# Designing a Three-Helix Binder for a Winged Helix-Turn-Helix Regulator

A helical surface that mixes oily patches with charged residues sets a binder two tasks at once. It must cover the oily patches with side chains of the right size, and it must meet the charges with partners rather than with like charge or bare hydrocarbon. The target here is a bacterial winged helix-turn-helix transcriptional regulator, a member of a broad family of DNA-binding proteins, and the sequence shown may be only one domain of it. The binder is a 76-residue miniprotein.

The structures and every effect on binding described below are computed by a predictive model; none has been measured.

Target sequence: MANFAGMSPAAMDRLFVALGDASRRHILVQLAERGALSVGEASRGLDLSPAGITKHVKVLEEAGLVSRRLAGRRHVLSLESERLLLAEDWIDRYRSLWEHSLERLAAVAAHLEAEGEDSD

Starting binder sequence: DEEMTLSEVVEKIKEAFEKMKKTSKNASPADRIALFFEFLKLVQELRKRLIKAIEEDGDDEELKEKVEEDFKFFTQ

Modelled complex:
């Protein structure tokens, strides 16, 4: 896979893997809606241990979706929205291929439904 | 209508994809993230359902490989 906007295939894969977890998406949404937040503020409402939250934040940082800085004694997280836009731009760049893939998958779905229904 | 058919999941993916196209220019970061997550979640759900359905319908390895190849493109 060719590089996109200076991102290696491995870096792009980490980005999509990081976006695949509901807890990590919760953190991203909090940062997108409320701006820069502490780890505790961004993870509010998640039923996870402090160690689990730390692990999720690391995954987001390694994917480039979140940056961290010190504001006094507090660790403050910020959303790297440009990184998310790269993922969207990547999707748009390959739009016709995505559409063709969806049409092929739709044909497989219709075929499987015609041969036997899940509730049969 | 408690459970969507595979075709209905595909249609929801197409709808999510079109929403992403129309709103990505000037949408707020929260909106862009929400639409992208909805799209990605639906694609991952379709993958799981298709592979399971193929395995239950005789486990056609050639068809599974074709499907996985298409999903590689979505996840790369």
């Amino acid at each position: 896979m060719a590089n996109f906007a200076g991102m290696s295939p491995a870096a792009m894969d980490r980005l999509f893997v990081a976006l695949g977890d509901a807890s990590r998406r919760h953190i991203l949404v909090q940062l997108a809606e409320r701006g820069a937040l502490s780890v505790g503020e961004a993870s509010r409402g998640l039923d996870l241990s402090p160690a689990g939250i730390t692990k999720h934040v690391k995954v987001l940082e390694e994917a480039g979706l979140v940056s961290r800085r010190l504001a006094g004694r507090r660790h403050v997280l910020s959303l790297e929205s440009e990184r998310l836009l790269l993922a969207e731009d990547w999707i748009d760049r390959y739009r016709s291929l995505w559409e063709h893939s969806l049409e092929r998958l739709a044909a497989v779905a219709a075929h499987l439904e015609a041969e036997g229904e899940d509730s049969d | 209508d408690e459970e969507m058919t595979l075709s209905e999941v595909v249609e929801k993916i197409k709808e999510a994809f079109e929403k992403m196209k129309k709103t990505s220019k000037n949408a707020s970061p929260a909106d862009r993230i929400a639409l992208f997550f909805e799209f990605l979640k639906l694609v991952q759900e379709l993958r799981k359902r298709l592979i399971k359905a193929i395995e239950e319908d005789g486990d056609d390895e050639e068809l599974k490989e074709k499907v996985e190849e298409d999903f590689k493109f979505f996840t790369q």

The binder folds as three helices. On the target, leucines, alanines, Phe16 and Trp98 form the oily ground. Acids such as Glu33, Glu88, Glu99 and Glu113 lie among them, as do the bases Arg25, Arg95 and Arg104. The starting binder is the first baseline, and a variant replaces it only if it is predicted to bind better.

## Trial 1: K21A + F36V + D70Q

In the binder, Lys21 on helix 1 lies against target Arg95 and forms a salt bridge with Glu99. Phe36 on helix 2 rests on Phe16 and Ile91. Asp70 on helix 3 pairs with Arg104 and touches Leu105.

Predicted affinity for the target after K21A + F36V + D70Q: essentially unchanged, so the baseline stays. Ala21 hardly reaches Arg95, and Val36 now meets Glu88. Gln70 hydrogen-bonds to Ser101 and keeps its contact with Leu105, while binder Phe73 adds Trp90. These gains may offset the lost salt bridges, but the trio hides each mutation's share.

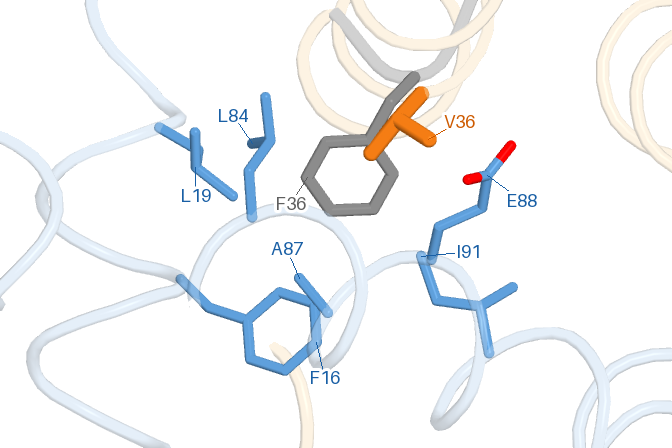
Close-up of F36V, with the old side chain gray, the new one orange, and target residues Phe16, Leu19, Leu84, Ala87, Glu88 and Ile91 blue. Only one of the repeated predictions is pictured each time, with dashes for its possible hydrogen bonds; a bond that most other predictions lack is treated as absent in the text.

## Trial 2: S7M + I33V + A53V

Ser7, early in helix 1, makes hydrogen bonds to target Glu113, one of them through its backbone. On helix 2, Ile33 covers Leu84 and Ala53 just grazes Leu112.

The S7M + I33V + A53V variant shows no predicted gain and no loss against the baseline, which is kept. Met7 trades the Glu113 hydrogen bonds for contact with Ala106. Val33 touches Val29, Ala32 and Leu84, and Val53 settles on Leu112. Elsewhere, the Lys21–Glu99 salt bridge disappears. New hydrophobic contact probably compensates for lost polar contact.

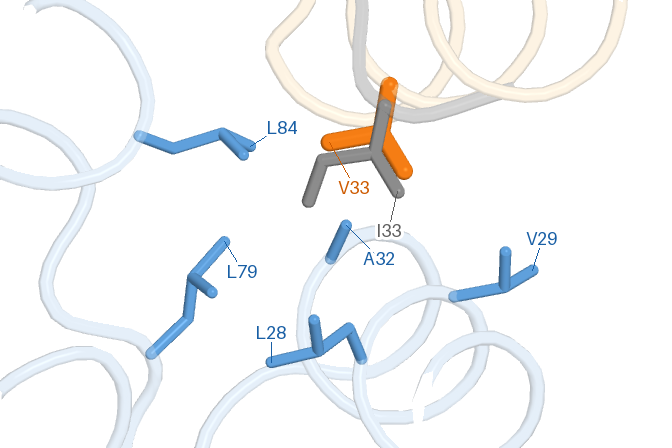
Close-up of I33V beside target residues Leu28, Val29, Ala32, Leu79 and Leu84.

## Trial 3: Q76N

Gln76 is the binder's last residue, in a loop, with only loose contact to target Met1 and Trp90.

Computationally, the binder carrying Q76N binds comparably to the baseline, which does not change. Asn76 keeps the same loose contacts. Asparagine has the same amide group on a shorter chain, and a residue that contributes little probably has little to lose.

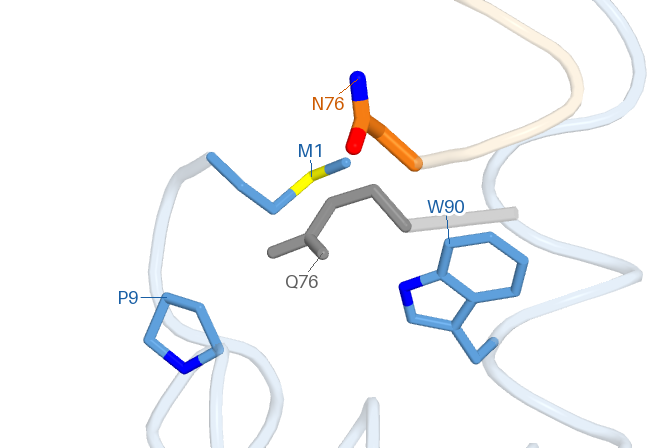
Close-up of Q76N beside target residues Met1, Pro9 and Trp90.

## Trial 4: V10I + K21Q + T75V

Val10 on helix 1 sits on target Ala106. Lys21 again starts against Arg95 with its salt bridge to Glu99. Thr75 has no lasting contact with the target.

Predicted affinity for the target after V10I + K21Q + T75V: about the same as the baseline, which carries on. Ile10 still covers Ala106, Gln21 stays near Arg95 without the salt bridge, and Val75 remains uninvolved. Phe36 loses Phe16, and Phe74 loses Ser101 and Leu102, while Phe73 gains Trp90. As in trial 1, losing the charge at position 21 brings no visible penalty, though both tests are in company.

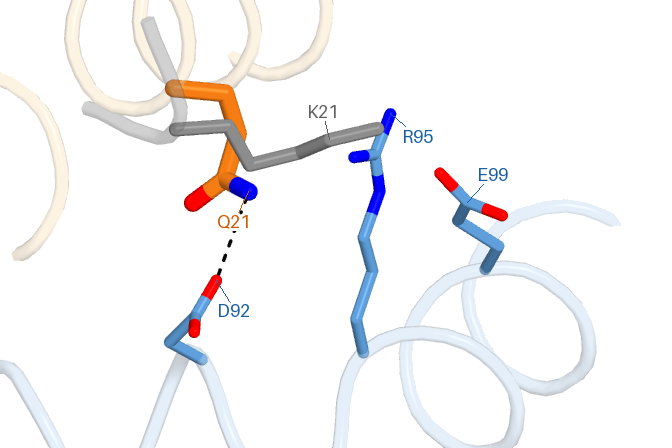
Close-up of K21Q beside target residues Asp92, Arg95 and Glu99.

## Trial 5: S7P + V10A + I33P

The same three binder contacts are at stake as before: Ser7 with Glu113, Val10 with Ala106, and Ile33 with Leu84.

The S7P + V10A + I33P variant is dropped, as it is predicted to bind worse than the baseline. The model finds no placement reliable enough for the new contacts to be read. Proline generally disrupts a helix when placed inside one, so I33P is a plausible contributor, but the three mutations cannot be separated.

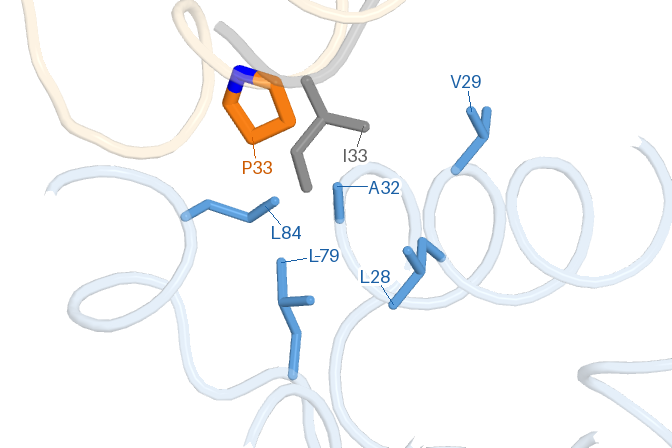
Close-up of I33P beside target residues Leu28, Val29, Ala32, Leu79 and Leu84.

## Trial 6: T5Y

Thr5 lies in the loop before helix 1 and only brushes target Glu113.

Computationally, the binder carrying T5Y binds on a par with the baseline, which is retained. Tyr5 also makes just slight contact with Glu113, and distant Gln76 picks up Phe16. The large aromatic ring seems to find little to rest on here.

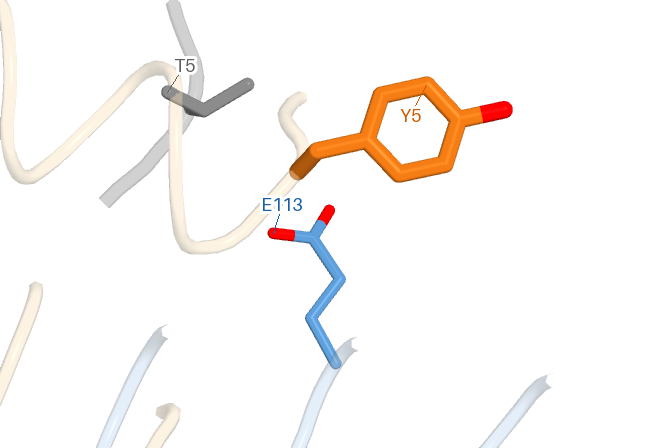
Close-up of T5Y beside target residue Glu113.

## Trial 7: T5I

The same loop residue, Thr5, is now exchanged for a purely hydrophobic one, with the same light touch on Glu113 at the outset.

Predicted affinity for the target after T5I: unchanged, and so is the baseline. Ile5 has the same marginal contact. Since polar, aromatic and aliphatic side chains all perform alike, position 5 appears to have little influence.

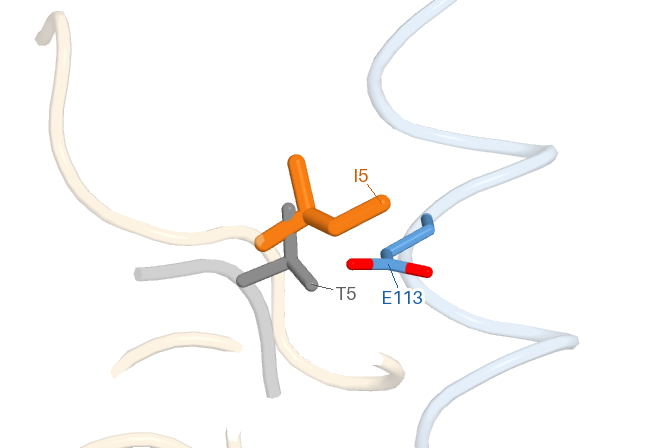
Close-up of T5I beside target residue Glu113.

## Trial 8: I13W + F37R + V67L

Ile13 on helix 1 covers target Leu102. Phe37 on helix 2 lies on Leu19 and Arg25, and Val67 on helix 3 meets Val108.

The I13W + F37R + V67L variant is another to drop: the model expects weaker binding than the baseline's. Its placement is too uncertain for any contact to be trusted. F37R would set a positive charge near target Arg25, which may contribute, but the trio does not isolate it.

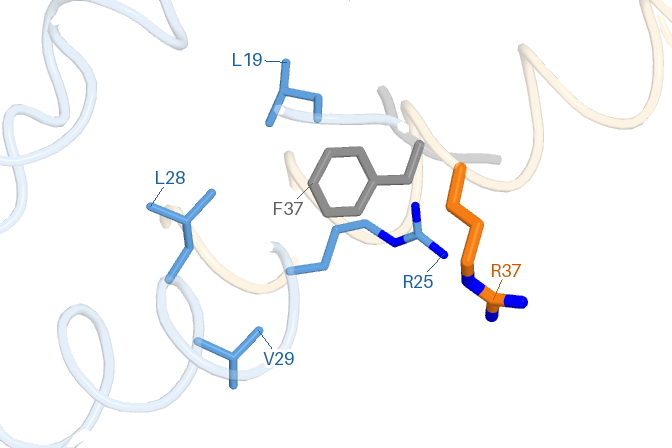
Close-up of F37R beside target residues Leu19, Arg25, Leu28 and Val29.

## Trial 9: F17L

Phe17 on helix 1 lies against target Arg95 and Glu99.

Computationally, the binder carrying F17L binds about as well as the baseline, which stands. Leu17 is now linked to Arg95 by a backbone hydrogen bond. Ile33 reaches Leu28, and Lys21 loses its salt bridge with Glu99. Leucine gives up the aromatic ring but keeps the position hydrophobic, which may be enough.

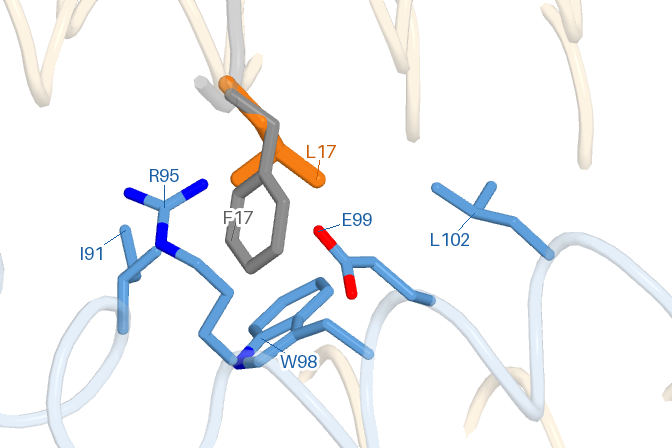
Close-up of F17L beside target residues Ile91, Arg95, Trp98, Glu99 and Leu102.

## Trial 10: A34K

Ala34 sits on helix 2 without any steady contact to the target.

Predicted affinity for the target after A34K: greatly improved, so A34K joins the baseline. Lys34 lies along Val29 and forms a salt bridge with Glu33. Binder Glu18 also pairs with Arg95, and Ala30 touches Ala32 and Glu33. Some contacts go, among them the Lys21–Glu99 salt bridge. This is a single mutation, so the predicted gain belongs to it, and an opposite charge offered to Glu33 is the likely reason.

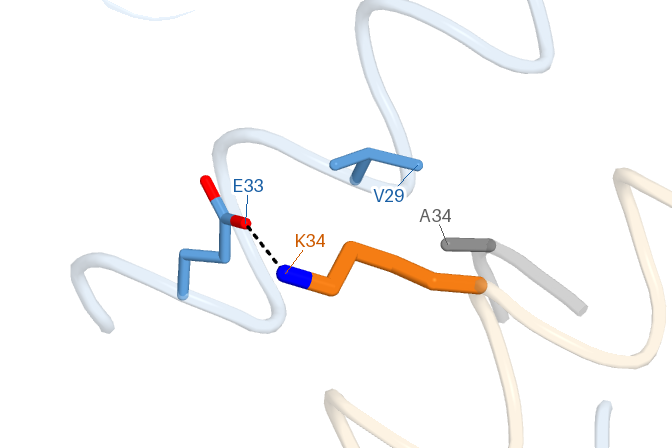
Close-up of A34K beside target residues Val29 and Glu33.

## Trial 11: F36V

In the new baseline, Phe36 touches more of the target than it did at the start: Phe16, Leu19, Leu84, Ala87 and Glu88.

The F36V variant is dropped, with predicted binding far worse than the baseline's. Val36 keeps only Glu88. Lys14 loses a salt bridge with Glu103, and Arg32 loses one with Asp89. Valine is probably too small to cover the oily patch. The same change passed without penalty in trial 1, but there it had partners and Phe36 had fewer contacts to lose.

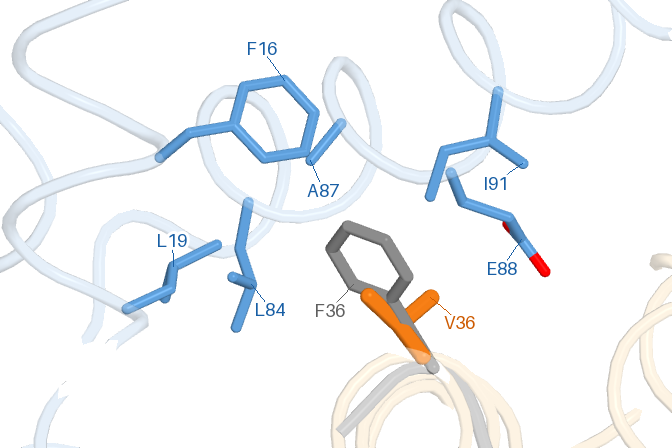
Close-up of F36V in the A34K background, beside target residues Phe16, Leu19, Leu84, Ala87, Glu88 and Ile91.

## Trial 12: S24R + F36P + F37I

Ser24, near the end of helix 1, grazes target Glu88. Phe36 covers the patch just described, and its neighbor Phe37 spans Leu19, Arg25, Leu28, Val29 and Leu84.

Computationally, the binder carrying S24R + F36P + F37I binds much less favorably than the baseline, which remains in place. No dependable pose emerges, so contacts cannot be compared. Proline within helix 2 and the loss of two aromatic rings are both plausible causes.

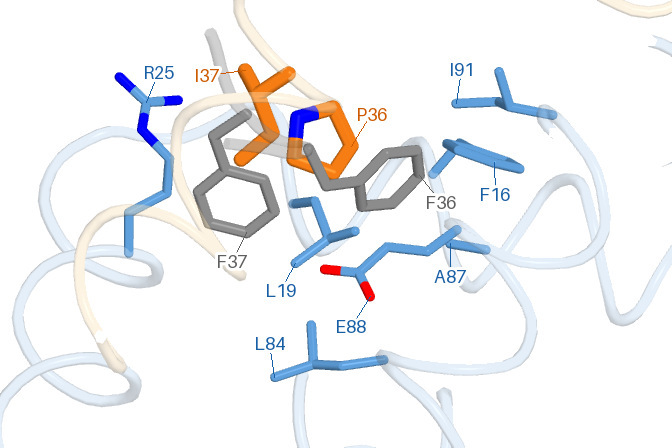
Close-up of F36P and F37I beside target residues Phe16, Leu19, Arg25, Leu84, Ala87, Glu88 and Ile91.

## Trial 13: K34V + A53Q + I54V

Lys34 holds its salt bridge with target Glu33 and its contact with Val29. Further along helix 2, Ala53 grazes Leu112 and Ile54 covers it.

Predicted affinity for the target after K34V + A53Q + I54V: sharply reduced, and the baseline keeps Lys34. Val34 has no lasting contact, Gln53 moves onto Leu112, and Val54 only skims it. Arg32 also loses its salt bridge with Asp89. Valine cannot pair with Glu33, which agrees with trial 10, though the other two mutations may share the blame.

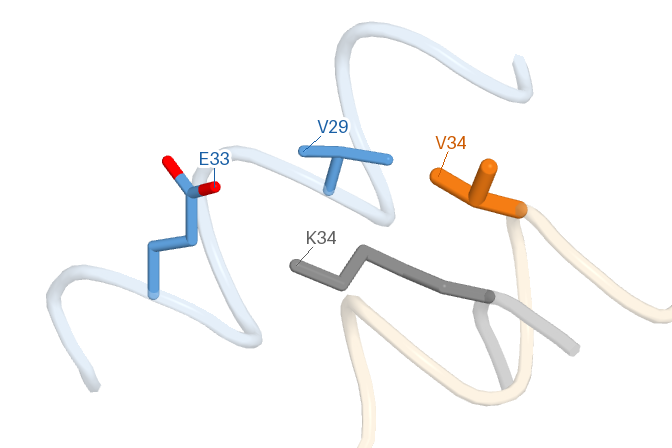
Close-up of K34V beside target residues Val29 and Glu33.

## Trial 14: F39E + K41P + F71L

Phe39 on helix 2 rests on target Ile91 and Trp98. Lys41 has slight contact with Arg25, and Phe71 on helix 3 covers Leu105.

The F39E + K41P + F71L variant is dropped, its predicted binding far below the baseline's. The modelled pose is too unsure to yield contacts. Glu39 would put a negative charge where an aromatic ring met hydrophobic residues, a likely but unisolated part of the loss.

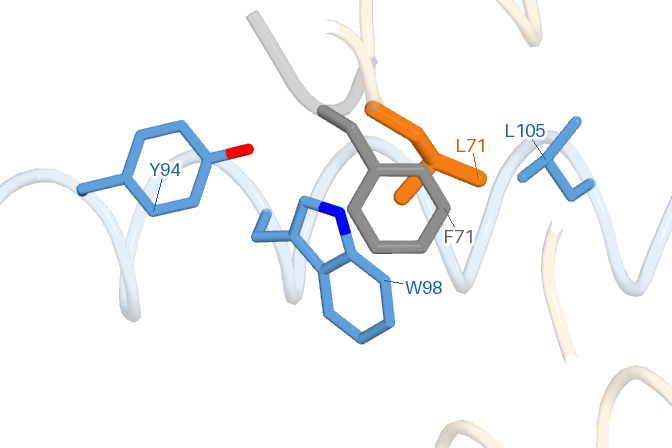
Close-up of F71L beside target residues Tyr94, Trp98 and Leu105.

## Trial 15: K14N + I33T + F37W

Lys14 on helix 1 touches target Leu102 and forms a salt bridge with Glu103. Ile33 covers Leu84 and Leu85, and Phe37 has its broad contact from Leu19 to Leu84.

Computationally, the binder carrying K14N + I33T + F37W binds far less favorably than the baseline, which is unaltered. Again the model commits to no clear pose. Asn14 has no charge to offer Glu103, and Thr33 is more polar than isoleucine; either could matter.

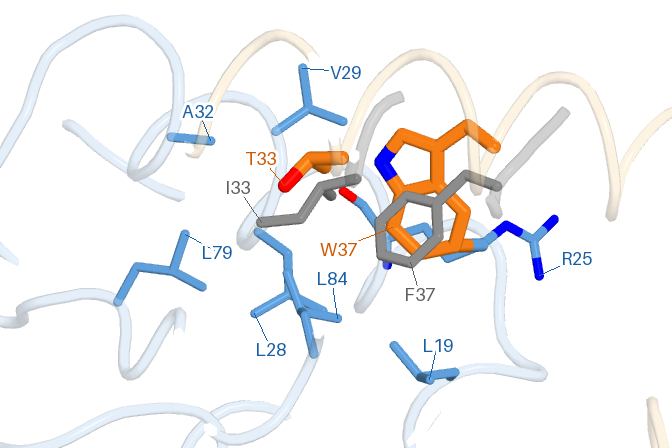
Close-up of I33T and F37W beside target residues Leu19, Arg25, Leu28, Val29, Ala32, Leu79 and Leu84.

## Trial 16: L6K + I33V + L40S

Leu6, at the start of helix 1, covers target Ala109, Leu112 and Glu113, with a backbone hydrogen bond to Glu113. Ile33 sits on Leu84 and Leu85, and Leu40 on Leu19.

Predicted affinity for the target after L6K + I33V + L40S: strongly reduced, leaving the baseline as it was. The new contacts cannot be read with confidence. L6K and L40S bring polarity to largely oily contacts, a likely reason. I33V looks less suspect, having been tolerated in trial 2, but that was in another background.

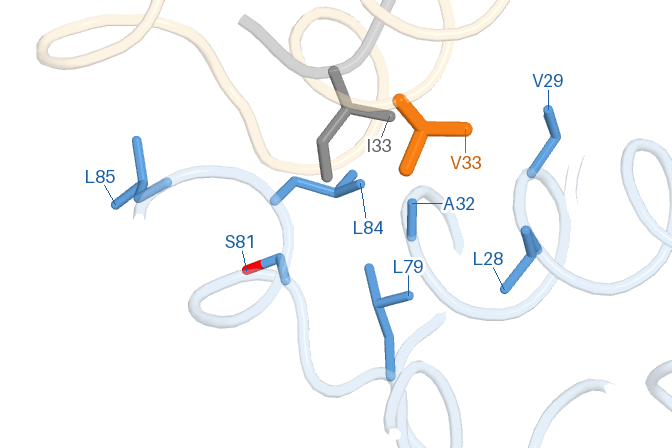
Close-up of I33V beside target residues Leu28, Val29, Ala32, Leu79, Ser81, Leu84 and Leu85.

## Trial 17: S7T + S24K + Q44Y

Ser7 holds its hydrogen bonds to target Glu113, and Ser24 grazes Glu88. Gln44 on helix 2 lies on Gly20, with side-chain hydrogen bonds to the Gly20 backbone and to Arg25.

The S7T + S24K + Q44Y variant is a keeper, predicted to bind better than the baseline, and all three mutations are carried forward. Thr7 preserves the Glu113 hydrogen bonds, as its shared hydroxyl group would allow. Lys24 has no steady contact, Tyr44 stays on Gly20 without the former hydrogen bonds, and Phe17 gains a backbone hydrogen bond to Arg95. These contacts do not clearly explain the improvement.

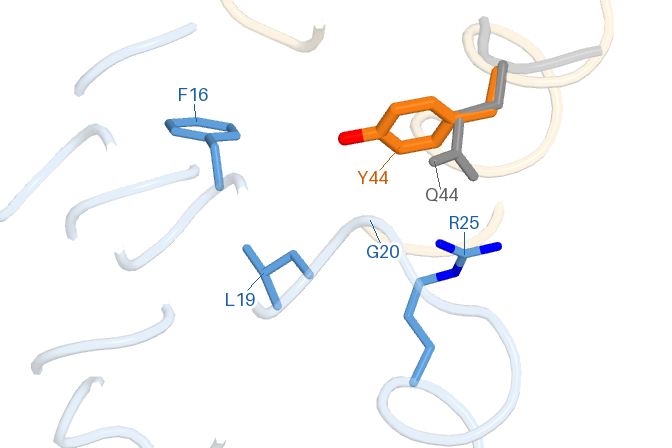
Close-up of Q44Y beside target residues Phe16, Leu19, Gly20 and Arg25.

## Trial 18: A30K + D57Q + D70Q

Ala30, at the start of helix 2, touches target Ala32. Asp57, at its far end, sits near Glu115, negative facing negative. Asp70 pairs with Arg104, hydrogen-bonds to Ser101 and touches Leu105.

Computationally, the binder carrying A30K + D57Q + D70Q binds more favorably than the baseline, and all three mutations are kept. Lys30 lies against Glu33. The Gln57 side chain hydrogen-bonds to the backbone of Leu112, and Gln70 hydrogen-bonds to both Ser101 and Arg104. The salt bridges Glu18–Arg95 and Lys34–Glu33 are lost. Relief of the repulsion at Glu115 may help, but no single mutation can claim the gain.

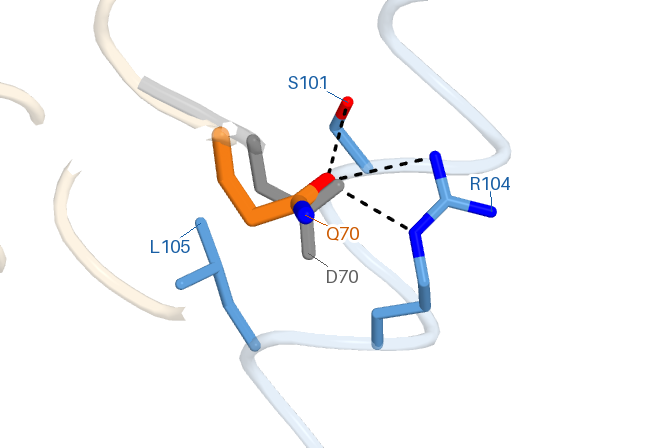
Close-up of D70Q beside target residues Ser101, Arg104 and Leu105.

## Trial 19: F39L + K41G + F74M

Phe39 rests on target Ile91 and Trp98, and Lys41 grazes Arg25. Phe74 on helix 3 touches Phe16, Ile91 and Trp98.

Predicted affinity for the target after F39L + K41G + F74M: about the same, so the baseline stays as trial 18 left it. Leu39 keeps Trp98 only, and Gly41 still grazes Arg25. Met74 touches Trp98, Ser101, Leu102 and Leu105, with a backbone hydrogen bond to Trp98. Exchanging one hydrophobic side chain for another may explain the small effect.

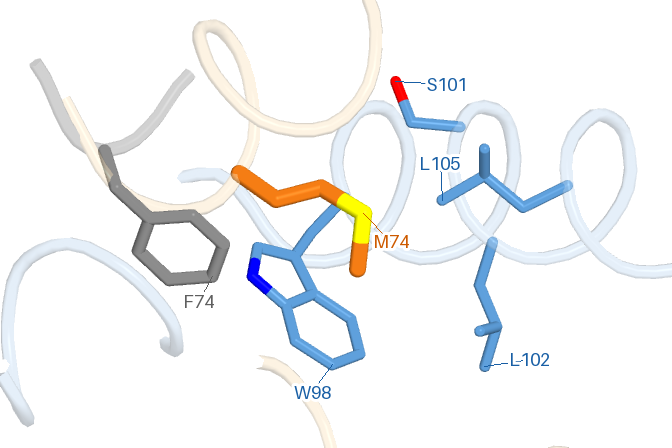
Close-up of F74M, the old binder laid onto the new pose, beside target residues Trp98, Ser101, Leu102 and Leu105.

## The final design

The best design overall is the one from trial 18. It carries S7T, S24K, A30K, A34K, Q44Y, D57Q and D70Q, and its predicted binding is far better than the starting binder's.

Final binder sequence: DEEMTLTEVVEKIKEAFEKMKKTKKNASPKDRIKLFFEFLKLVYELRKRLIKAIEEQGDDEELKEKVEEQFKFFTQ

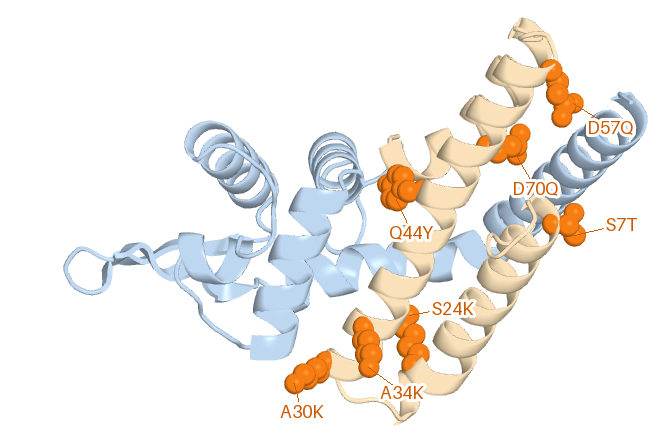
The whole final complex, target pale blue and binder pale orange, with the side chains that differ from the start shown as orange spheres.

## What this target wants from a binder

The predictions favor a hydrophobic core on helix 2. Phe36 has the clearest support: once Lys34 is in place, shrinking it to valine alone is costly. Positions 33 and 37 also appear to want hydrophobic side chains, Ile33 over Leu84 and Leu85 and Phe37 over Leu28 and Val29, but every test there came in a group. Position 39 seems to accept leucine as well as phenylalanine, while glutamate appeared only in a failing trio.

Around that core, the target's acids favor positive partners. A34K gives the largest isolated gain. Its salt bridge with Glu33 is absent from the final model, however, where Lys30 lies against Glu33 instead, so the lasting lesson is positive charge near this acid rather than one fixed pairing. In the final model, Lys24 also pairs with Asp89 and Asp92, Arg32 with Glu88 and Asp89, and Lys14 with Glu103. Lys21 looks dispensable.

At the edges, small polar side chains suit the site. Threonine at position 7 keeps the hydrogen bonds to Glu113, and glutamine at positions 57 and 70 meets Leu112's backbone, Ser101 and Arg104. Positions 5 and 76 tolerate the changes tried, so they offer little leverage.

What the predictions advise against is proline within the helices, charge or added polarity where the binder covers leucines, and acids facing the target's own acids. Apart from F36V, the evidence for these warnings comes from combined mutations, so they are best treated as strong suspicions to test one at a time.